# Fitting a helical minibinder to a Mycoplasmoides HU protein

This site poses a problem of mixed chemistry. The target, an HU family DNA-binding protein from Mycoplasmoides, presents aliphatic and aromatic side chains across helices and strands, with charged groups close by. A binder must cover oily surface while leaving polar groups either a partner or access to water. All structures and binding effects here, however plausible, are computed rather than measured.

Target sequence: MAVNSKSNKVVASNKKEILSRVSELLATKTKSNHSISQKDINLLLETYFDVLLETLQVEKEVRLFDLGKIKIVATPARTAINPKTKEKIIVKAKNSPKFTFSKKIKELVNDKTSD

Starting binder, 73 residues: SDEVAEEIAEVLQAMEKATSSENAEEELEKLLERLEKILEKAEGNEGLQAMILLIMLEIYFVYRVFRVFNKNS

Each trial alters the baseline, meaning the best design so far.

## Trial 1: T19V

Binder T19, in helix 1, touches target F99 and hydrogen-bonds to its backbone. Predicted affinity following T19V turns out higher, and the change stays. Valine gives up the hydrogen bond but keeps the contact, suggesting that nonpolar packing matters more here.

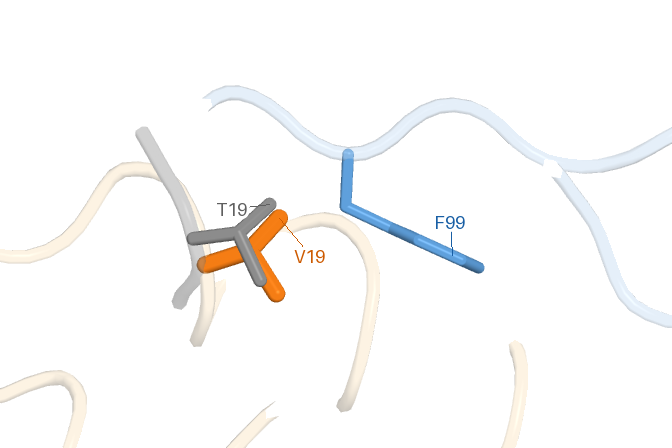
T19V beside target F99, with the old side chain gray, the new one orange and the target blue. Dashes in these pictures mark polar contacts in a single prediction; the discussion ignores those that don't recur across predictions.

## Trial 2: Q13R+S73N

Binder Q13, in helix 1, rests on target V109 and hydrogen-bonds to its backbone, while the terminal S73 has no lasting partner. Per the model, binding moves upward, and both changes enter the baseline. The new residues repeat the old contact pattern, which leaves the gain unexplained.

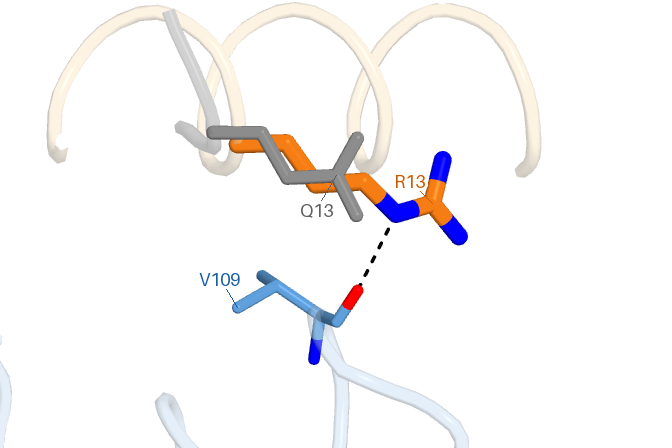
Q13R beside target V109.

## Trial 3: A5M

Binder A5, early in helix 1, makes no persistent target contact. Swapping in A5M leaves an about equally good predicted binder, so alanine stays. Methionine finds no partner either, probably because this position lies outside the interface.

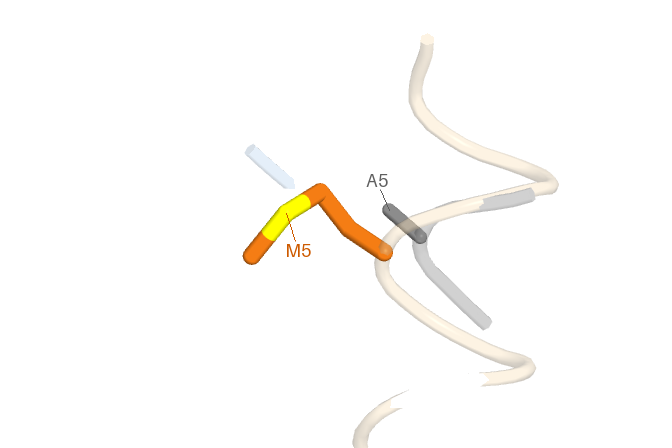
A5M, with no target residue near enough to draw.

## Trial 4: E16G+K30L+F61M

Binder E16 lies against target F101, and binder K30, in helix 2, has no regular partner. Binder F61, in helix 3, meets target Y48, F49 and L52. With these changes included, the design is expected to outbind the baseline, and replaces it.

Glycine only grazes target F101, and leucine stays unengaged. Methionine keeps the ring's partners and adds target L45, while binder E58 gains a hydrogen bond to target Y48. A flexible chain may fit this hydrophobic patch better, though its contribution is not isolated.

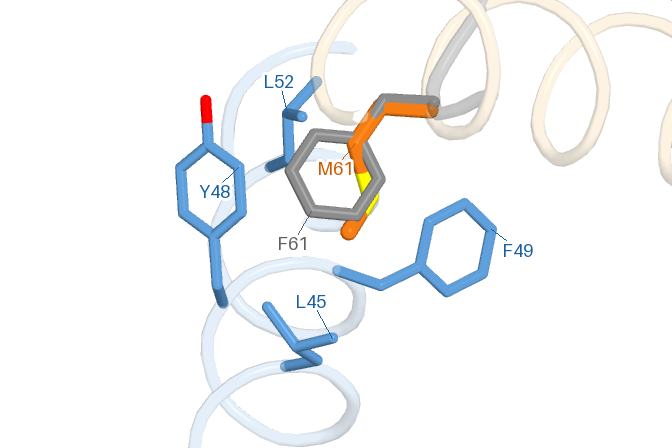
F61M among target L45, Y48, F49 and L52.

## Trial 5: A9I+E36I+E43R+M56L

Binder A9 brushes target V109, and binder E36, in helix 2, sits against the like-charged target E17. The binder's loop residue E43 is unengaged, and its M56, in helix 3, touches target I18. Computed affinity turns out higher, and all four changes carry forward.

Binder I9 now reaches target L108, and binder I36 covers target N14 and E17. The arginine forms a salt bridge with target E24, although near the positive target R21, and the leucine keeps methionine's contact. Added packing and better charge pairing plausibly share the credit.

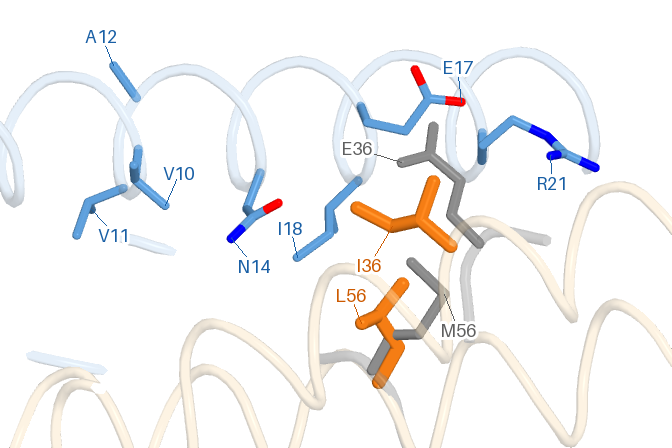
E36I+M56L with target residues including N14, E17, I18 and R21.

## Trial 6: E6D+E29D+L32Y+V62L

Binder E6 has no stable partner. In helix 2, binder E29 touches target V10 and binder L32 skims target N14; in helix 3, binder V62 meets target F99. Modelled binding moves sharply downward, and the baseline stands.

Yet contacts appear: binder D6 pairs with target K112, binder Y32 engages target N14 and I18, and binder L62 adds target I70. Meanwhile binder D29 makes only glancing contact, and packing on target N14, F49 and F99 is lost elsewhere. The larger side chains may unsettle the fit, but no single cause is established.

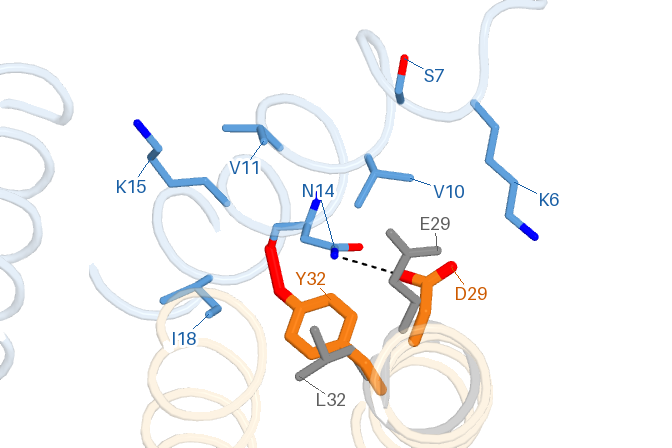
E29D+L32Y near target V10, V11, N14 and I18.

## Trial 7: E29V+I59E

Binder E29 rests on target V10, while binder I59, in helix 3, just reaches target L67. Swapping in this pair leaves a far weaker predicted binder, and neither change is kept. The model cannot place the variant reliably, so new contacts are unknown. One possible cost is burying a carboxylate near leucine.

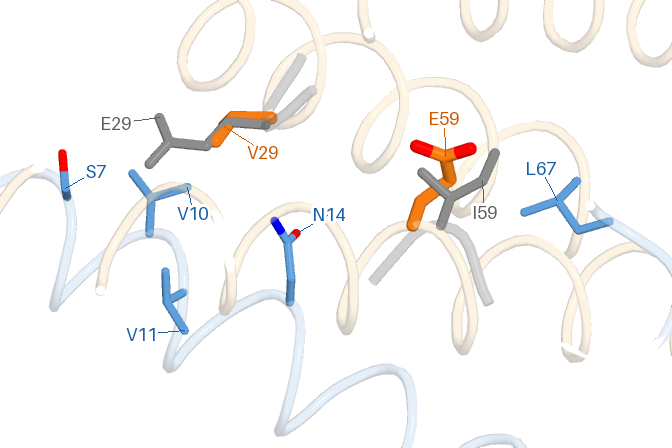
E29V+I59E laid onto the baseline pose, near target V10, N14 and L67.

## Trial 8: Y60F+M61R

Binder Y60 lies against target K15 and I18, and binder M61 occupies the patch around target F49. With both changes, the design is predicted to underperform the baseline badly and is dropped. No trustworthy bound arrangement emerges. Putting charge into a hydrophobic patch is the likelier problem, although losing the tyrosine hydroxyl may contribute.

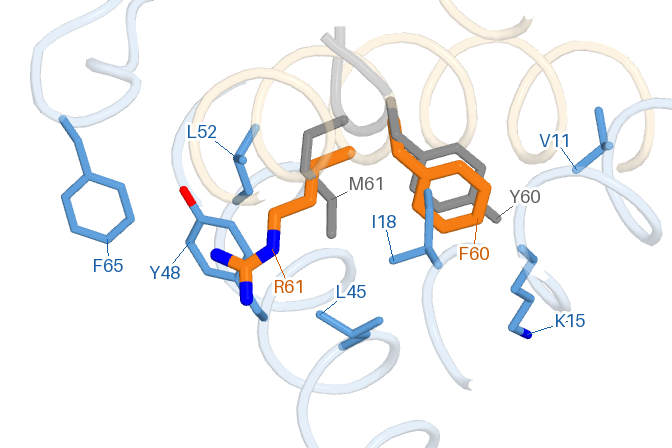
Y60F+M61R laid onto the baseline pose, near target K15, I18, L45, Y48 and L52.

## Trial 9: E33A+L57I+V68Y

Binder E33 grazes target V10 and N14. Along helix 3, binder L57 touches target L45, and binder V68 touches target F49 and L53. Predicted affinity turns out higher, making this the baseline.

Alanine remains marginal, and isoleucine keeps target L45. Tyrosine holds target L53 and hydrogen-bonds to target Q57, so it may suit a boundary between oily and polar surface. Binder Q49 also gains a hydrogen bond to target R21, and the credit cannot be divided.

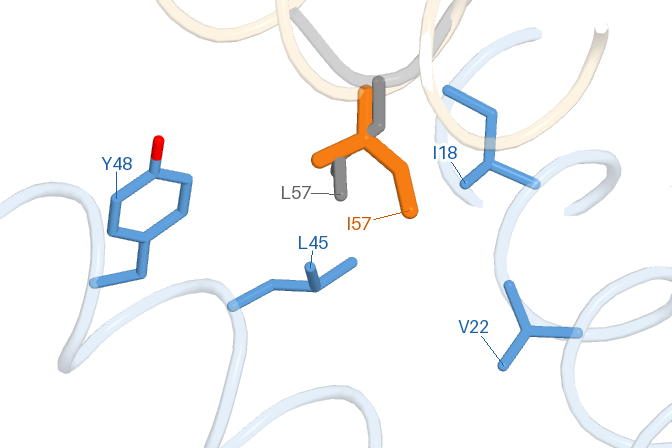
L57I among target I18, V22, L45 and Y48.

## Trial 10: L53F+V65A+Y68F

In helix 3, binder L53 spans target R21, V22 and L25, and binder V65 meets target I70. Binder Y68 engages target L53 and Q57. Per the model, binding moves downward, so the changes are discarded.

Binder F53 loses target R21, binder A65 scarcely reaches its neighbours, and binder F68 cannot hydrogen-bond to target Q57. Together these losses probably outweigh the packing gained elsewhere.

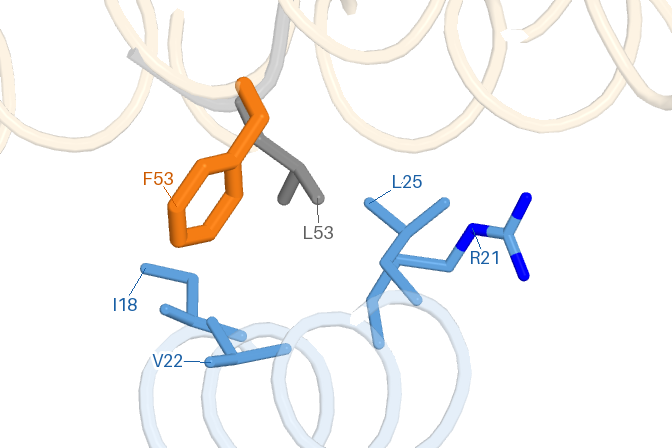
L53F beside target I18, R21, V22 and L25.

## Trial 11: L53V+I57E+M61T

Binder L53, I57 and M61 form a stripe along helix 3, covering target R21, V22 and L25 and the patch around target L45. Swapping in these changes leaves a weaker predicted binder, and the baseline holds.

Valine retains only target L25, threonine only target L52, and glutamate merely brushes target L45 and Y48. Shorter or more polar side chains seem to cover this surface poorly, despite new hydrogen bonds from binder E58 to the target backbone.

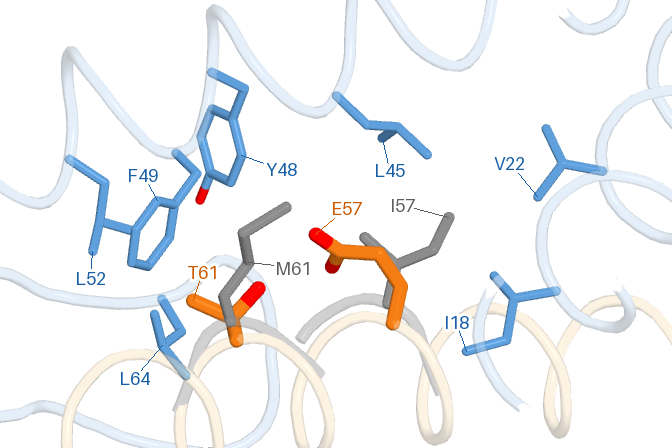
I57E+M61T near target L45, Y48, F49 and L52.

## Trial 12: E46D

Binder E46, at the start of helix 3, touches target L25, hydrogen-bonds to target T28 and forms a salt bridge with target K29. With E46D, predicted binding tracks the baseline closely, and glutamate stays. Aspartate keeps only target L25, suggesting that the polar links add little, perhaps because water competes for them.

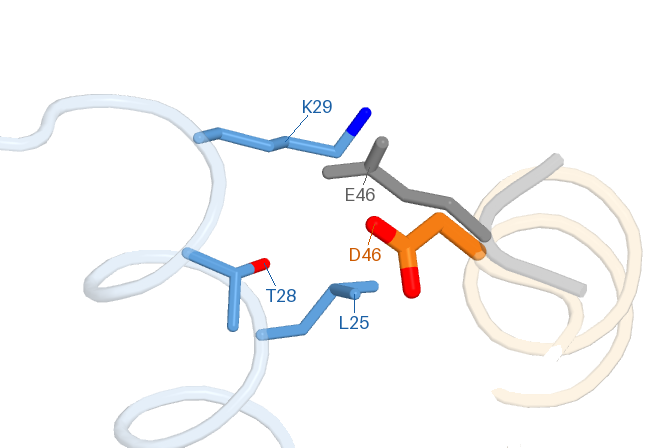
E46D beside target L25, T28 and K29.

## Trial 13: E29D+I36L+E46D+V62K

Binder E29 now touches target V11 and bonds through its backbone to target N14. Binder I36 covers target N14 and E17, binder E46 meets target L25, T28 and K29, and binder V62 rests on target F99. Computed affinity turns out far lower, and the set is rejected.

There is no dependable pose to inspect. Since E46D alone is about neutral, suspicion falls on the others, especially a lysine facing nonpolar strand residues.

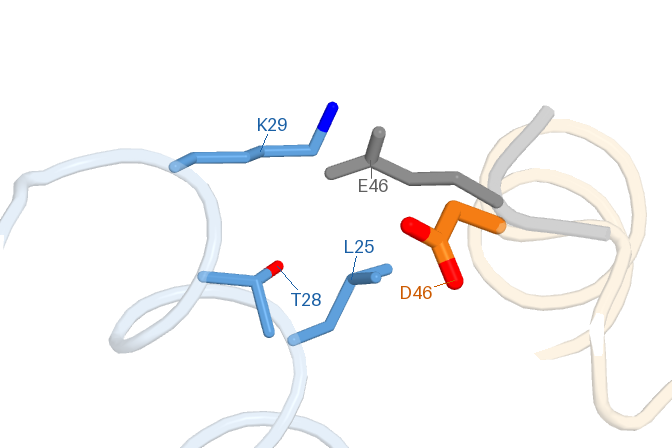
E46D, with the variant laid onto the baseline pose, beside target L25, T28 and K29.

## Trial 14: R13I+R64I

Binder R13 contacts target V109 and hydrogen-bonds to its backbone. Binder R64, in helix 3, touches target F49 and pairs with target E46, near the positive target K15. Modelled binding moves downward, so both arginines remain.

Binder I13 touches target V109 and T113, and binder I64 keeps target F49. The hydrogen bond and salt bridge are gone, and either loss could matter.

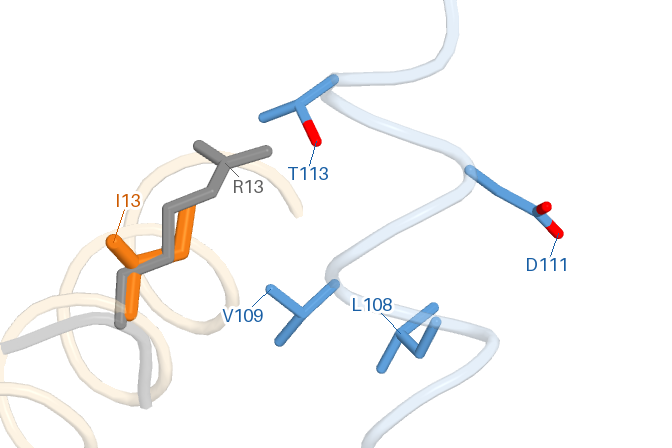
R13I near target L108, V109, D111 and T113.

## Trial 15: E29F+L32M+R64S

Binder E29 engages target V11 and N14, binder L32 touches target N14, and binder R64 meets target E46 and F49. Swapping in the trio leaves an about equally good predicted binder, and the baseline is retained.

Phenylalanine preserves glutamate's contacts, methionine loosens on target N14, and serine keeps target F49 without the salt bridge. That bridge thus looks dispensable, which tentatively implicates R13I in the previous trial.

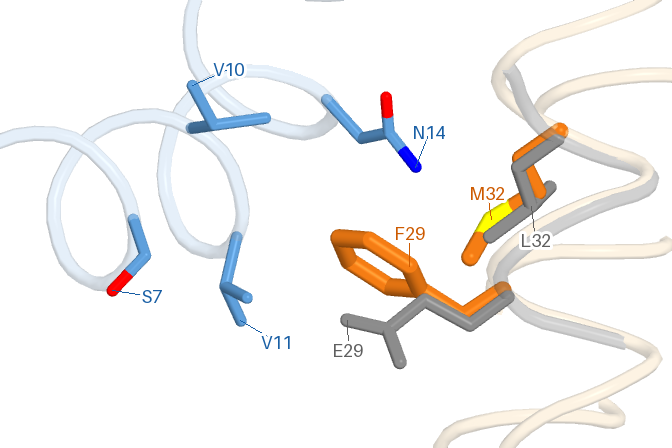
E29F+L32M beside target S7, V10, V11 and N14.

## Trial 16: L32M+E46P+I57V+R67K

Binder L32 touches target N14, binder E46 engages target L25, T28 and K29, and binder I57 meets target L45. Binder R67 has no consistent partner. With these changes, predicted binding stays close to the baseline, and none is adopted.

Methionine keeps target N14, valine touches target L45 and Y48, and lysine remains free. Proline only skims target L25, again suggesting that glutamate's polar contacts are optional.

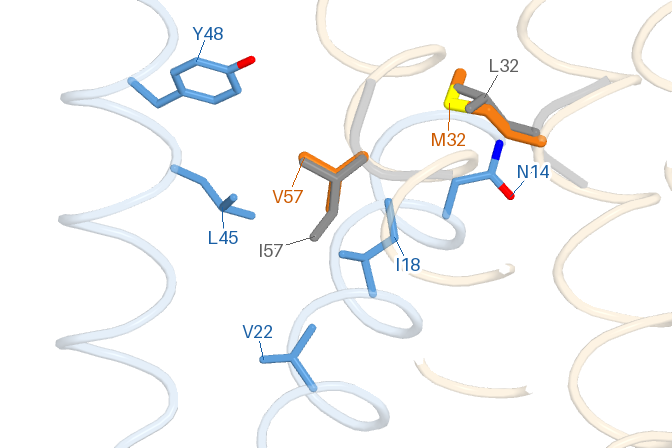
L32M+I57V near target N14, I18, V22, L45 and Y48.

## The resulting design

The best design comes from trial 9 and carries A9I+Q13R+E16G+T19V+K30L+E33A+E36I+E43R+M56L+L57I+F61M+V68Y+S73N. It is predicted to bind far better than the start, with a confidently modelled interface.

Final sequence: SDEVAEEIIEVLRAMGKAVSSENAEEELELLLARLIKILEKARGNEGLQAMILLILIEIYMVYRVFRYFNKNN

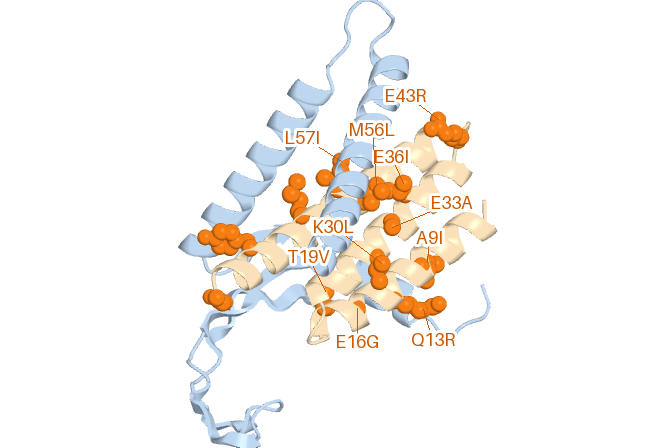
The final complex, with the target pale blue, the binder pale orange and side chains that differ from the start as orange spheres.

## What this target wants

The predictions favor a hydrophobic face on binder helix 3: leucine at 53, a branched aliphatic residue at 57, methionine at 61 and valines at 62 and 65. Binder F66 and F69, never varied, extend this face over the target's strands. Helices 1 and 2 appear to benefit from nonpolar residues at binder positions 9, 19 and 36, though only the gain at 19 is isolated.

Around that face, the favored design places binder R13 by the backbone of target V109, binder R43 by target E24 and binder Y68 by target Q57. Salt bridges from binder positions 46 and 64 seem optional.

The predictions disfavor sets of changes that put charge at binder positions 57, 59, 61 or 62, shrink 61 or 65, or enlarge 62. Each warning comes from combined changes, so the pattern is firmer than any single assignment: keep the central face nonpolar and closely fitted.